The target was a DUF669 domain-containing protein from an Armatimonadota bacterium.

Target sequence: MAMILTIQSTEPLPTGEYRVKLVELTTVDGKYGEQLRWKLEVAQGEYAGRTLTAFCSPSGNPASKCVRWVSALIGRPLQAGEQVDLATLVGKEARAVVIVKATPEGREVNSVQELLPLRPRPAREDATLLDD

Starting nanobody sequence: QVQLQESGGGLVQAGGSLRLSCAASEHIPGLNYMGWFRQAPGKEREFVAAIDGDGVSTYYADSVKGRFTISRDNAKRTQYLQMSSLKPEDTAVYYCAAELDYDGGPYEEDYDYWGQGTQVTVSS

Backbone model:
């Protein structure tokens, strides 16, 4: 039987926008209290299968990174008083704005700047025309 | 090259107020936290306050809760520490710091960028 070892790239993803899938969302102990750890997987294209991690506080404030990222994965704004079961987000997709930046030690790394909802695609015969 | 610059330190009477500012020389992409630390003579540097990169969630050391308020003005790339009800025990050099959020990034206690510090002296 063949045993195949694939040597993974250690270079960061180029700066750009990527379609990603949330593959894991867990609660971790951060330095100032509870945080959410987001694990995202590039869903398509040249870098499909690559993963990225990011963190946020579990804040319900509409301006928070947490609410913005939940909203992006659901694909709509959230309403005041709305409750979201975060476990239901696993498997949902969004557009990730990803950059390359240098650490103070000079190492190049990726950072996920923002998640945005998937772009709408009209179900029309001419899908290249958008009414937005 | 990100540089952090504190200002607003000085001498103040006990019970008084002071506002520290921390300006970043450029936009910090992927900011996880901005924080304030302080170090009194003969003591280890200690955490004072932090704010998330989005400017929403704030955190405070127990010794300053209810007296200090951290805030952020994203348009000016400036963080503030409003200090009220100051005590002689608050006398220290105050440092601004920034921590990046990145894939596989730092954990625990490492802030990536540090300012030069500003002296706050609270007289009794």
């Amino acid at each position: 039987m063949a045993m195949i070892l694939t040597i993974q790239s250690t270079e960061p993803l180029p700066t750009g926008e990527y379609r990603v899938k949330l593959v894991e969302l867990t609660t971790v102990d951060g330095k100032y209290g509870e945080q959410l750890r987001w694990k995202l997987e590039v869903a398509q294209g040249e870098y499909a299968g690559r993963t990225l991690t990011a963190f946020c506080s579990p804040s319900g404030n509409p301006a928070s990174k947490c609410v913005r990222w939940v909203s992006a994965l659901i694909g709509r704004p959230l309403q005041a008083g709305e409750q979201v079961d975060l476990a239901t987000l696993v498997g949902k997709e969004a557009r990730a704005v990803v950059i390359v930046k240098a650490t103070p030690e000079g190492r190049e790394v990726n950072s996920v700047q923002e998640l945005l909802p998937l772009r709408p695609r009209p179900a029309r015969e001419d899908a290249t025309l958008l009414d937005d | 090259q990100v540089q952090l610059q504190e200002s607003g330190g000085g001498l103040v009477q006990a019970g008084g107020s002071l506002r520290l500012s921390c300006a970043a020389s450029e936009h910090i992409p992927g900011l996880n936290y901005m924080g304030w630390f302080r170090q009194a003579p003969g003591k280890e540097r200690e955490f004072v306050a932090a704010i998330d990169g989005d400017g929403v969630s704030t955190y405070y050391a127990d010794s300053v809760k209810g007296r200090f308020t951290i805030s952020r003005d994203n348009a000016k790339r400036t963080q503030y520490l409003q200090m009220s009800s100051l005590k002689p025990e608050d006398t220290a050099v105050y440092y601004c710091a920034a921590e990046l959020d990145y894939d596989g990034g730092p954990y625990e206690e490492d802030y990536d960028y540090w300012g030069q510090g500003t002296q706050v002296t609270v007289s009794s």

All structures and effects described here were computed, and none was confirmed by experiment.

Round 1 applied Leu100→Trp + Asp103→Tyr to the binder's CDR3. Leu100 had rested against target Lys101, while Asp103 touched target Leu52 and hydrogen-bonded to Thr53 and Asn110. Relative to the starting baseline, predicted affinity decreased sharply. No reliable complex emerged, perhaps because the aromatic rings were too bulky for these sites.

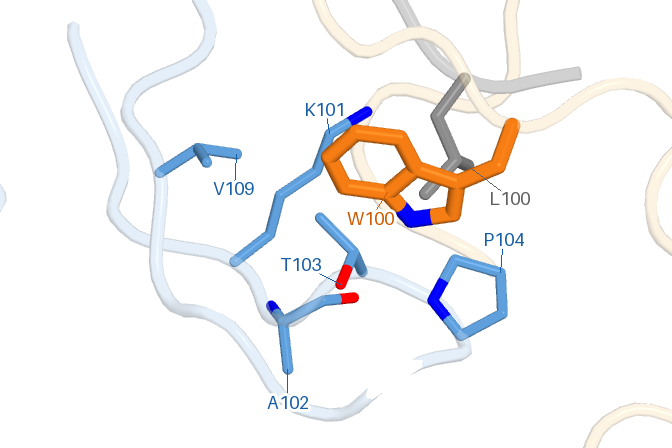
Leu100→Trp near target Lys101 and Val109, with the old side chain gray, the new one orange and target residues blue. In every panel, a dashed line is a polar contact in that particular model; the discussion ignores those that don't recur across predictions.

Round 2 tried Gly30→Ser + Glu99→Gly. The backbone of Gly30 in CDR1 had hydrogen-bonded to target Lys101 and Gln113, and Glu99 in CDR3 formed a salt bridge with target Lys31. The pair seemed to diminish modelled affinity greatly. The binder could not be placed with confidence, possibly reflecting lost charge pairing or crowding at position 30.

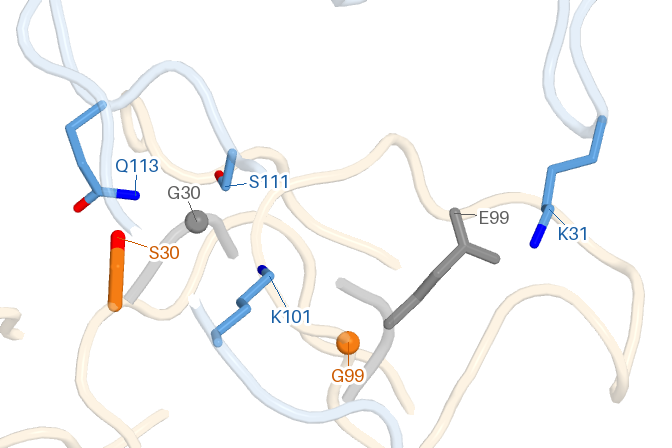
Gly30→Ser + Glu99→Gly, overlaid on the baseline pose, with target Lys31, Lys101 and Gln113.

Round 3 combined Leu31→Tyr + Asp101→Asn. Leu31 in CDR1 had no stable partner, whereas Asp101 in CDR3 formed a salt bridge with target Lys65 and hydrogen bonds with Phe55 and Ser111. Predicted affinity went down. Tyr31 reached target Lys65, but Asn101 kept only its backbone bond to Ser111, suggesting that the added packing could not replace the charge.

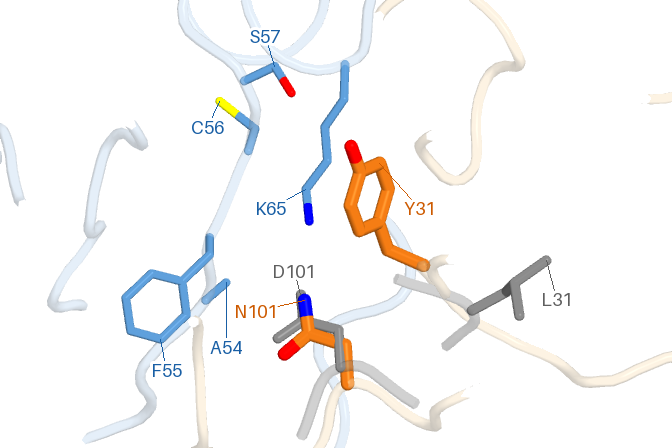
Leu31→Tyr + Asp101→Asn beside target Phe55 and Lys65.

Round 4 introduced Leu31→Phe + Tyr59→Arg. Leu31 had been unengaged, while Tyr59 in CDR2 lay against target Tyr32 and hydrogen-bonded to target Ser57. Computed binding was weaker. Phe31 only grazed target Lys101, and Arg59 target Tyr32 and Gly33. Packing around target Tyr32 was rearranged and binder Glu99 lost its salt bridge, either of which may have contributed.

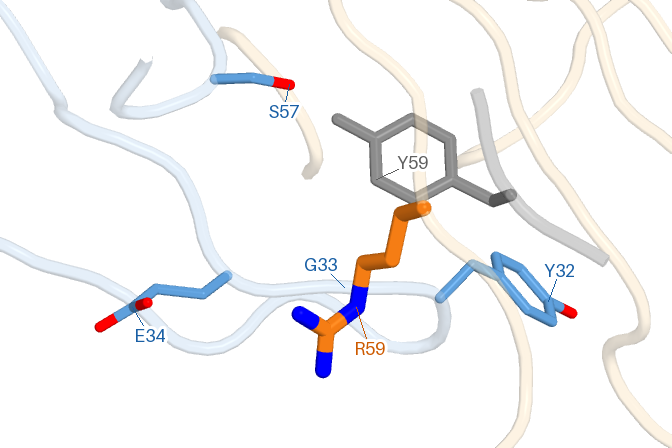
Tyr59→Arg beside target Tyr32, Gly33 and Ser57.

Round 5 tested Asn32→Pro + Asp112→Glu. Asn32 in CDR1 had brushed target Gln35 and Phe55, and Asp112 in CDR3 touched target Pro104. Against the baseline, expected affinity decreased steeply. No dependable pose was found; proline, which restricts the backbone, may have distorted CDR1.

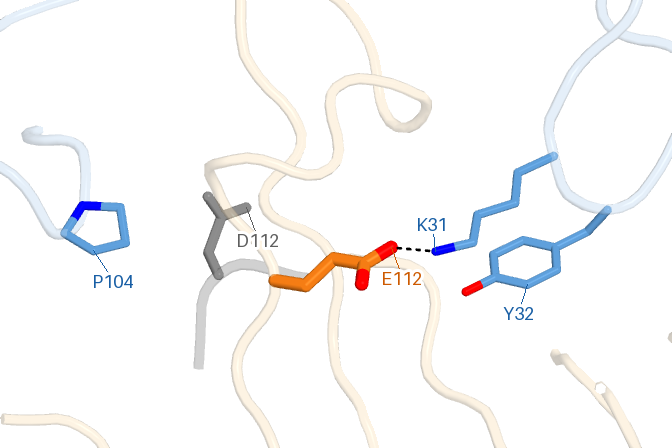
Asp112→Glu with target Lys31, Tyr32 and Pro104.

Round 6 made Gly30→Leu + Tyr111→Arg. Gly30 had bonded to target Lys101 and Gln113, while Tyr111 in CDR3 both leaned on and hydrogen-bonded to target Tyr32. The mutations appeared to diminish predicted affinity severely. The binding geometry was unresolved, so crowding in CDR1 and loss of an aromatic partner remained only possibilities.

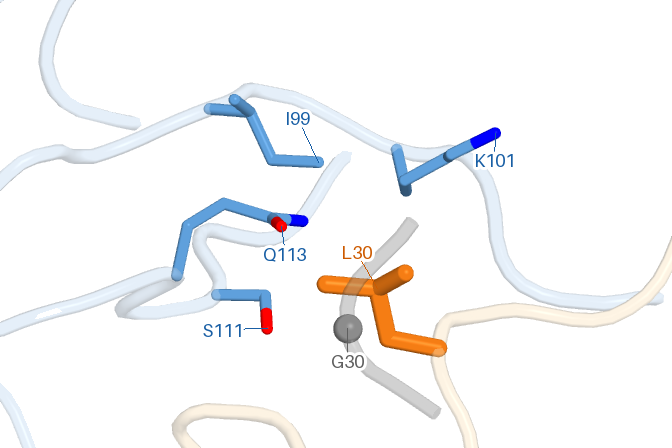
Gly30→Leu near target Ile99, Lys101 and Gln113.

Round 7 paired Pro29→Lys + Glu99→Asp. Pro29 in CDR1 had contacted target Ile99 and bonded through its backbone to Lys101; Glu99 paired with target Lys31. Predicted affinity went far down. No trustworthy complex resulted. The new lysine may have been repelled by target Lys101, or the shorter aspartate may have fallen short of its partner.

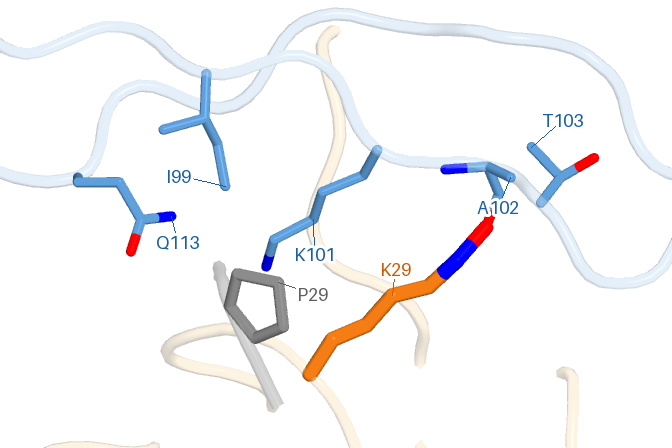
Pro29→Lys near target Ile99, Lys101 and Gln113.

Round 8 tried Pro29→Leu + Glu109→Gly. Pro29 had engaged target Ile99 and Lys101, and Glu109 in CDR3 skimmed target Lys31. Modelled binding was stronger, and this variant became the baseline. Leu29 lay against target Gln113, Gly109 stayed marginal, and the backbone of binder Gly30 switched from target Lys101 and Gln113 to Ser111. Removing proline may have let CDR1 settle differently, although neither mutation was tested alone.

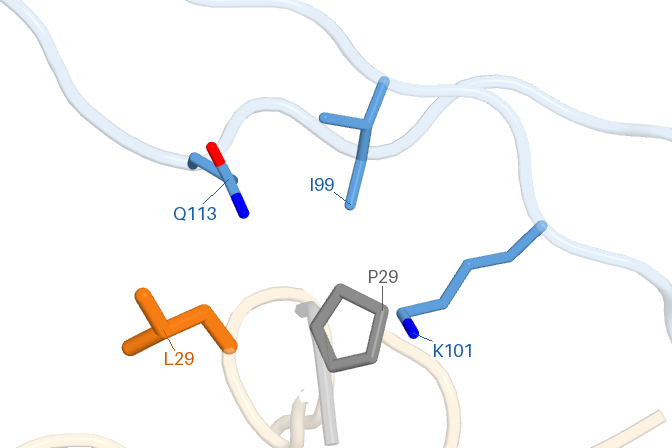
Pro29→Leu near target Ile99, Lys101 and Gln113.

Round 9 changed CDR3 with Pro106→Leu + Tyr113→Asn. Pro106 had scarcely reached target Lys31, and Tyr113 hydrogen-bonded to the backbone of target Ala102. Compared with the new baseline, computed affinity decreased greatly. The binder's placement was uncertain; the loop may have lost a helpful shape or the tyrosine's reach.

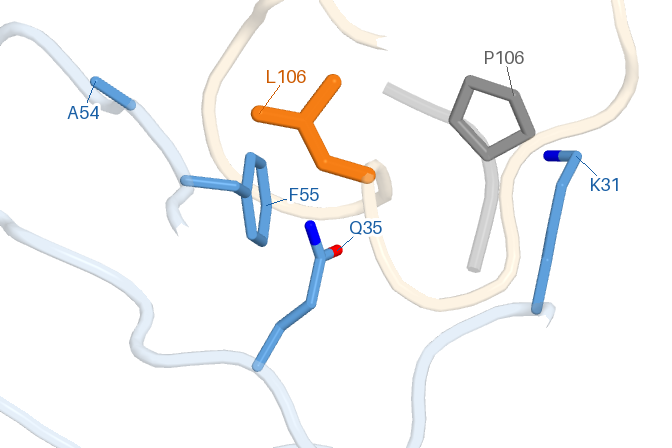
Pro106→Leu, overlaid on the baseline pose, with target Lys31, Gln35 and Phe55.

Round 10 combined Leu29→Tyr + Tyr33→His + Asp110→Tyr. Leu29 had touched target Gln113, Tyr33 in CDR1 contacted target Tyr32 and hydrogen-bonded to Gln35, and Asp110 in CDR3 grazed target Lys31. The set seemed to reduce predicted affinity by a wide margin. Tyr29 added contacts with target Ile99 and Lys101, but His33 kept only target Tyr32 and Tyr110 found no steady partner. Losing the Gln35 bond and binder Glu99's salt bridge probably outweighed the gains.

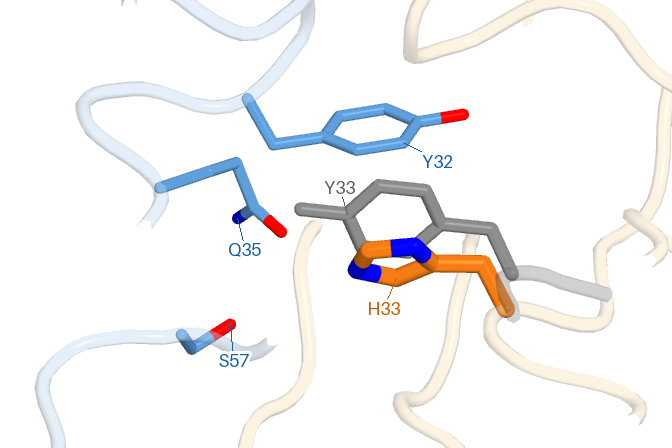
Tyr33→His beside target Tyr32 and Gln35.

Round 11 introduced Asn32→His + Tyr107→Asp + Glu108→Leu. Asn32 had brushed target Gln35 and Phe55; in CDR3, Tyr107 lay against target Val28 and Phe55, and Glu108 had no lasting contact. Predicted affinity went up, and all three mutations entered the baseline. His32 hydrogen-bonded to target Gln35, Asp107 formed a salt bridge with target Arg37 while still touching Phe55, and Leu108 covered target Gly30, Gln35 and Phe55. New polar pairing and nonpolar packing could both have helped.

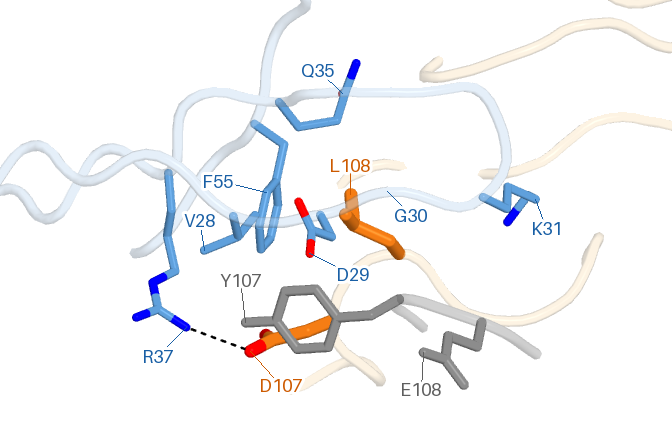
Tyr107→Asp + Glu108→Leu with target Gly30, Gln35, Arg37 and Phe55.

Round 12 tested Ser57→Asn + Leu108→Pro. Binder Ser57 in CDR2 had lightly touched target Ser57 and Ser59, while Leu108 covered target Gly30, Gln35 and Phe55. Binding was predicted to be much weaker. Asn57 remained peripheral, and Pro108 retained only Phe55. Proline probably covered less surface and may have bent CDR3.

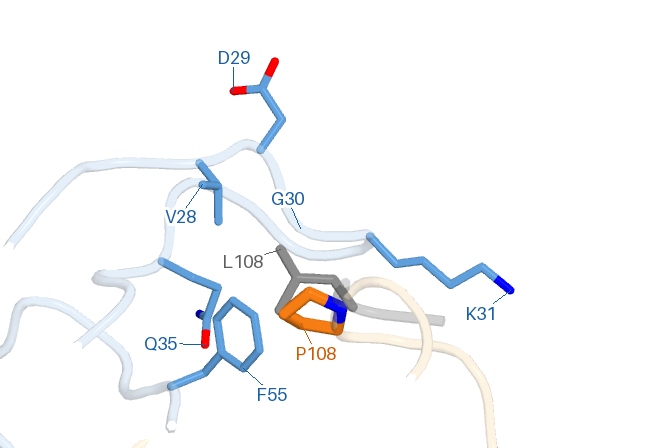
Leu108→Pro with target Gly30, Gln35 and Phe55.

Round 13 made Ser57→Thr + Tyr111→Val. Binder Ser57 had skimmed target Ser57 and Ser59, and Tyr111 hydrogen-bonded to target Tyr32. Modelled affinity fell far below the baseline. Thr57 settled against target Ser57, while Val111 merely grazed target Lys31. Loss of the tyrosine's hydrogen bond was a plausible cause, even though binder Glu99 gained one to target Tyr32.

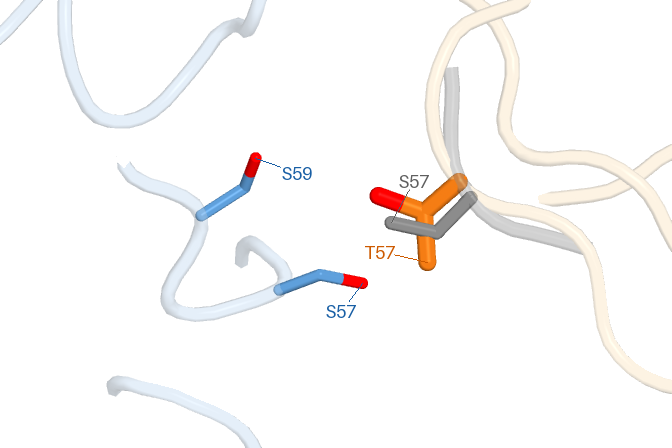
Binder Ser57→Thr beside target Ser57 and Ser59.

Round 14 paired Ser57→Val + Asp101→Asn. Binder Ser57 had made the same light contacts, while Asp101 engaged target Ala54, Phe55, Lys65 and Ser111. The pair appeared to diminish computed affinity sharply. Val57 met target Ser57, and Asn101 preserved the aspartate's contacts except the Lys65 salt bridge. As in round 3, this pointed to the charge, though the accompanying mutation prevented a firm assignment.

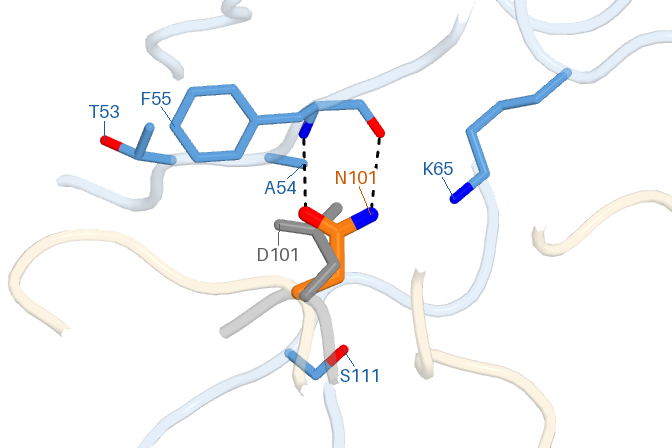
Asp101→Asn with target Ala54, Phe55, Lys65 and Ser111.

Round 15 tried Pro106→Asn + Asp107→Val. Pro106 had no consistent partner, and Asp107 paired with target Arg37 and touched Phe55. Predicted affinity rose, making this variant the baseline. Asn106 remained unengaged, Val107 lay across target Gly30, Gln35 and Phe55, and binder Leu108 shifted from Gln35 and Phe55 to target Lys31. Binder Gly104 also gained a backbone bond to target Thr53. These contacts apparently more than repaid the lost salt bridge, though Asn106 may have helped by relaxing the loop.

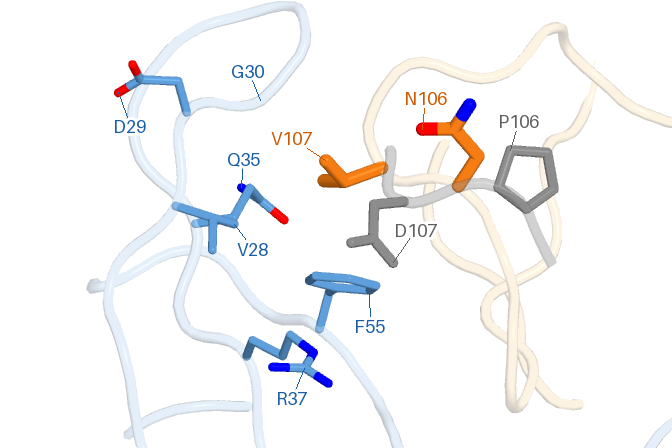
Pro106→Asn + Asp107→Val with target Gly30, Gln35, Arg37 and Phe55.

Round 16 changed CDR1 with Gly30→His + Tyr33→Ile. Binder Gly30 had brushed target Ile99 and Ser111, while Tyr33 contacted target Lys31 and Tyr32 and hydrogen-bonded to Gln35. Expected binding was far weaker. His30 met target Ile99 and Lys101, but Ile33 kept only Tyr32, binder Leu29 lost its packing and Glu99 its salt bridge. Histidine may have displaced its neighbour, and isoleucine could not supply the hydrogen bond.

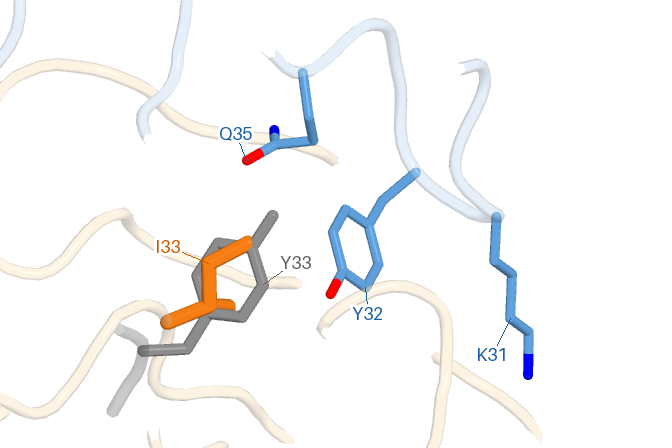
Tyr33→Ile beside target Lys31, Tyr32 and Gln35.

Round 17 combined His32→Tyr + Leu100→Pro. His32 had hydrogen-bonded to target Gln35, and Leu100 just reached target Lys101. Relative to the baseline, predicted affinity decreased steeply. The new tyrosine lay against target Cys56 and Lys65 instead, Pro100 stayed marginal, and binder Asp52 lost its bond to target Ser57. The larger ring or the stiffer backbone may have shifted the loops.

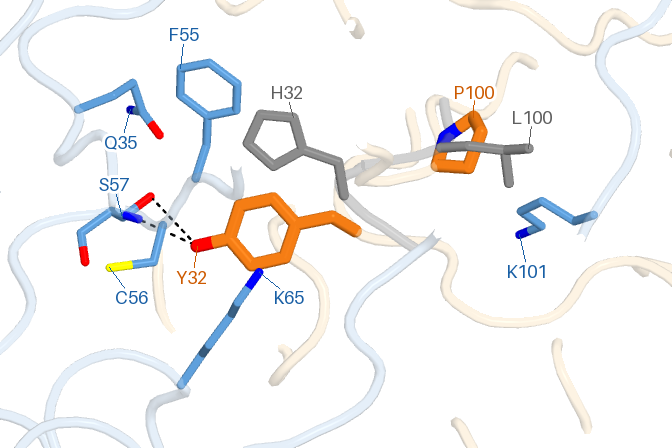
His32→Tyr + Leu100→Pro with target Gln35, Cys56, Lys65 and Lys101.

The best design was that of round 15, predicted to bind far better than the starting nanobody. It carried Pro29→Leu + Asn32→His + Pro106→Asn + Tyr107→Val + Glu108→Leu + Glu109→Gly.

Final sequence: QVQLQESGGGLVQAGGSLRLSCAASEHILGLHYMGWFRQAPGKEREFVAAIDGDGVSTYYADSVKGRFTISRDNAKRTQYLQMSSLKPEDTAVYYCAAELDYDGGNVLGDYDYWGQGTQVTVSS

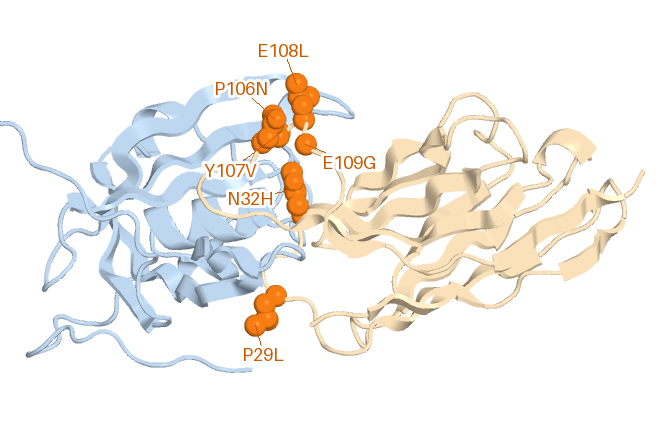
The final complex, with the target pale blue, the binder pale orange and side chains that differ from the start as orange spheres.

Overall, the predictions favored aliphatic side chains at binder positions 107 and 108, over target Gly30, Lys31, Gln35 and Phe55, and leucine at 29, against target Ile99 and Gln113. They favored binder His32 and Tyr33 as hydrogen-bond partners for target Gln35, and tyrosines at 33, 59 and 111 around target Tyr32. They also favored keeping the binder's acidic anchors: Glu99 for target Lys31, Asp101 for target Lys65, and Asp103 for target Thr53 and Asn110. Variants fared poorly when they removed these anchors or tyrosines, replaced binder Gly30 or Ser57, or placed proline at 32, 100 or 108. Because mutations always came in groups, each preference for a single position remained an inference.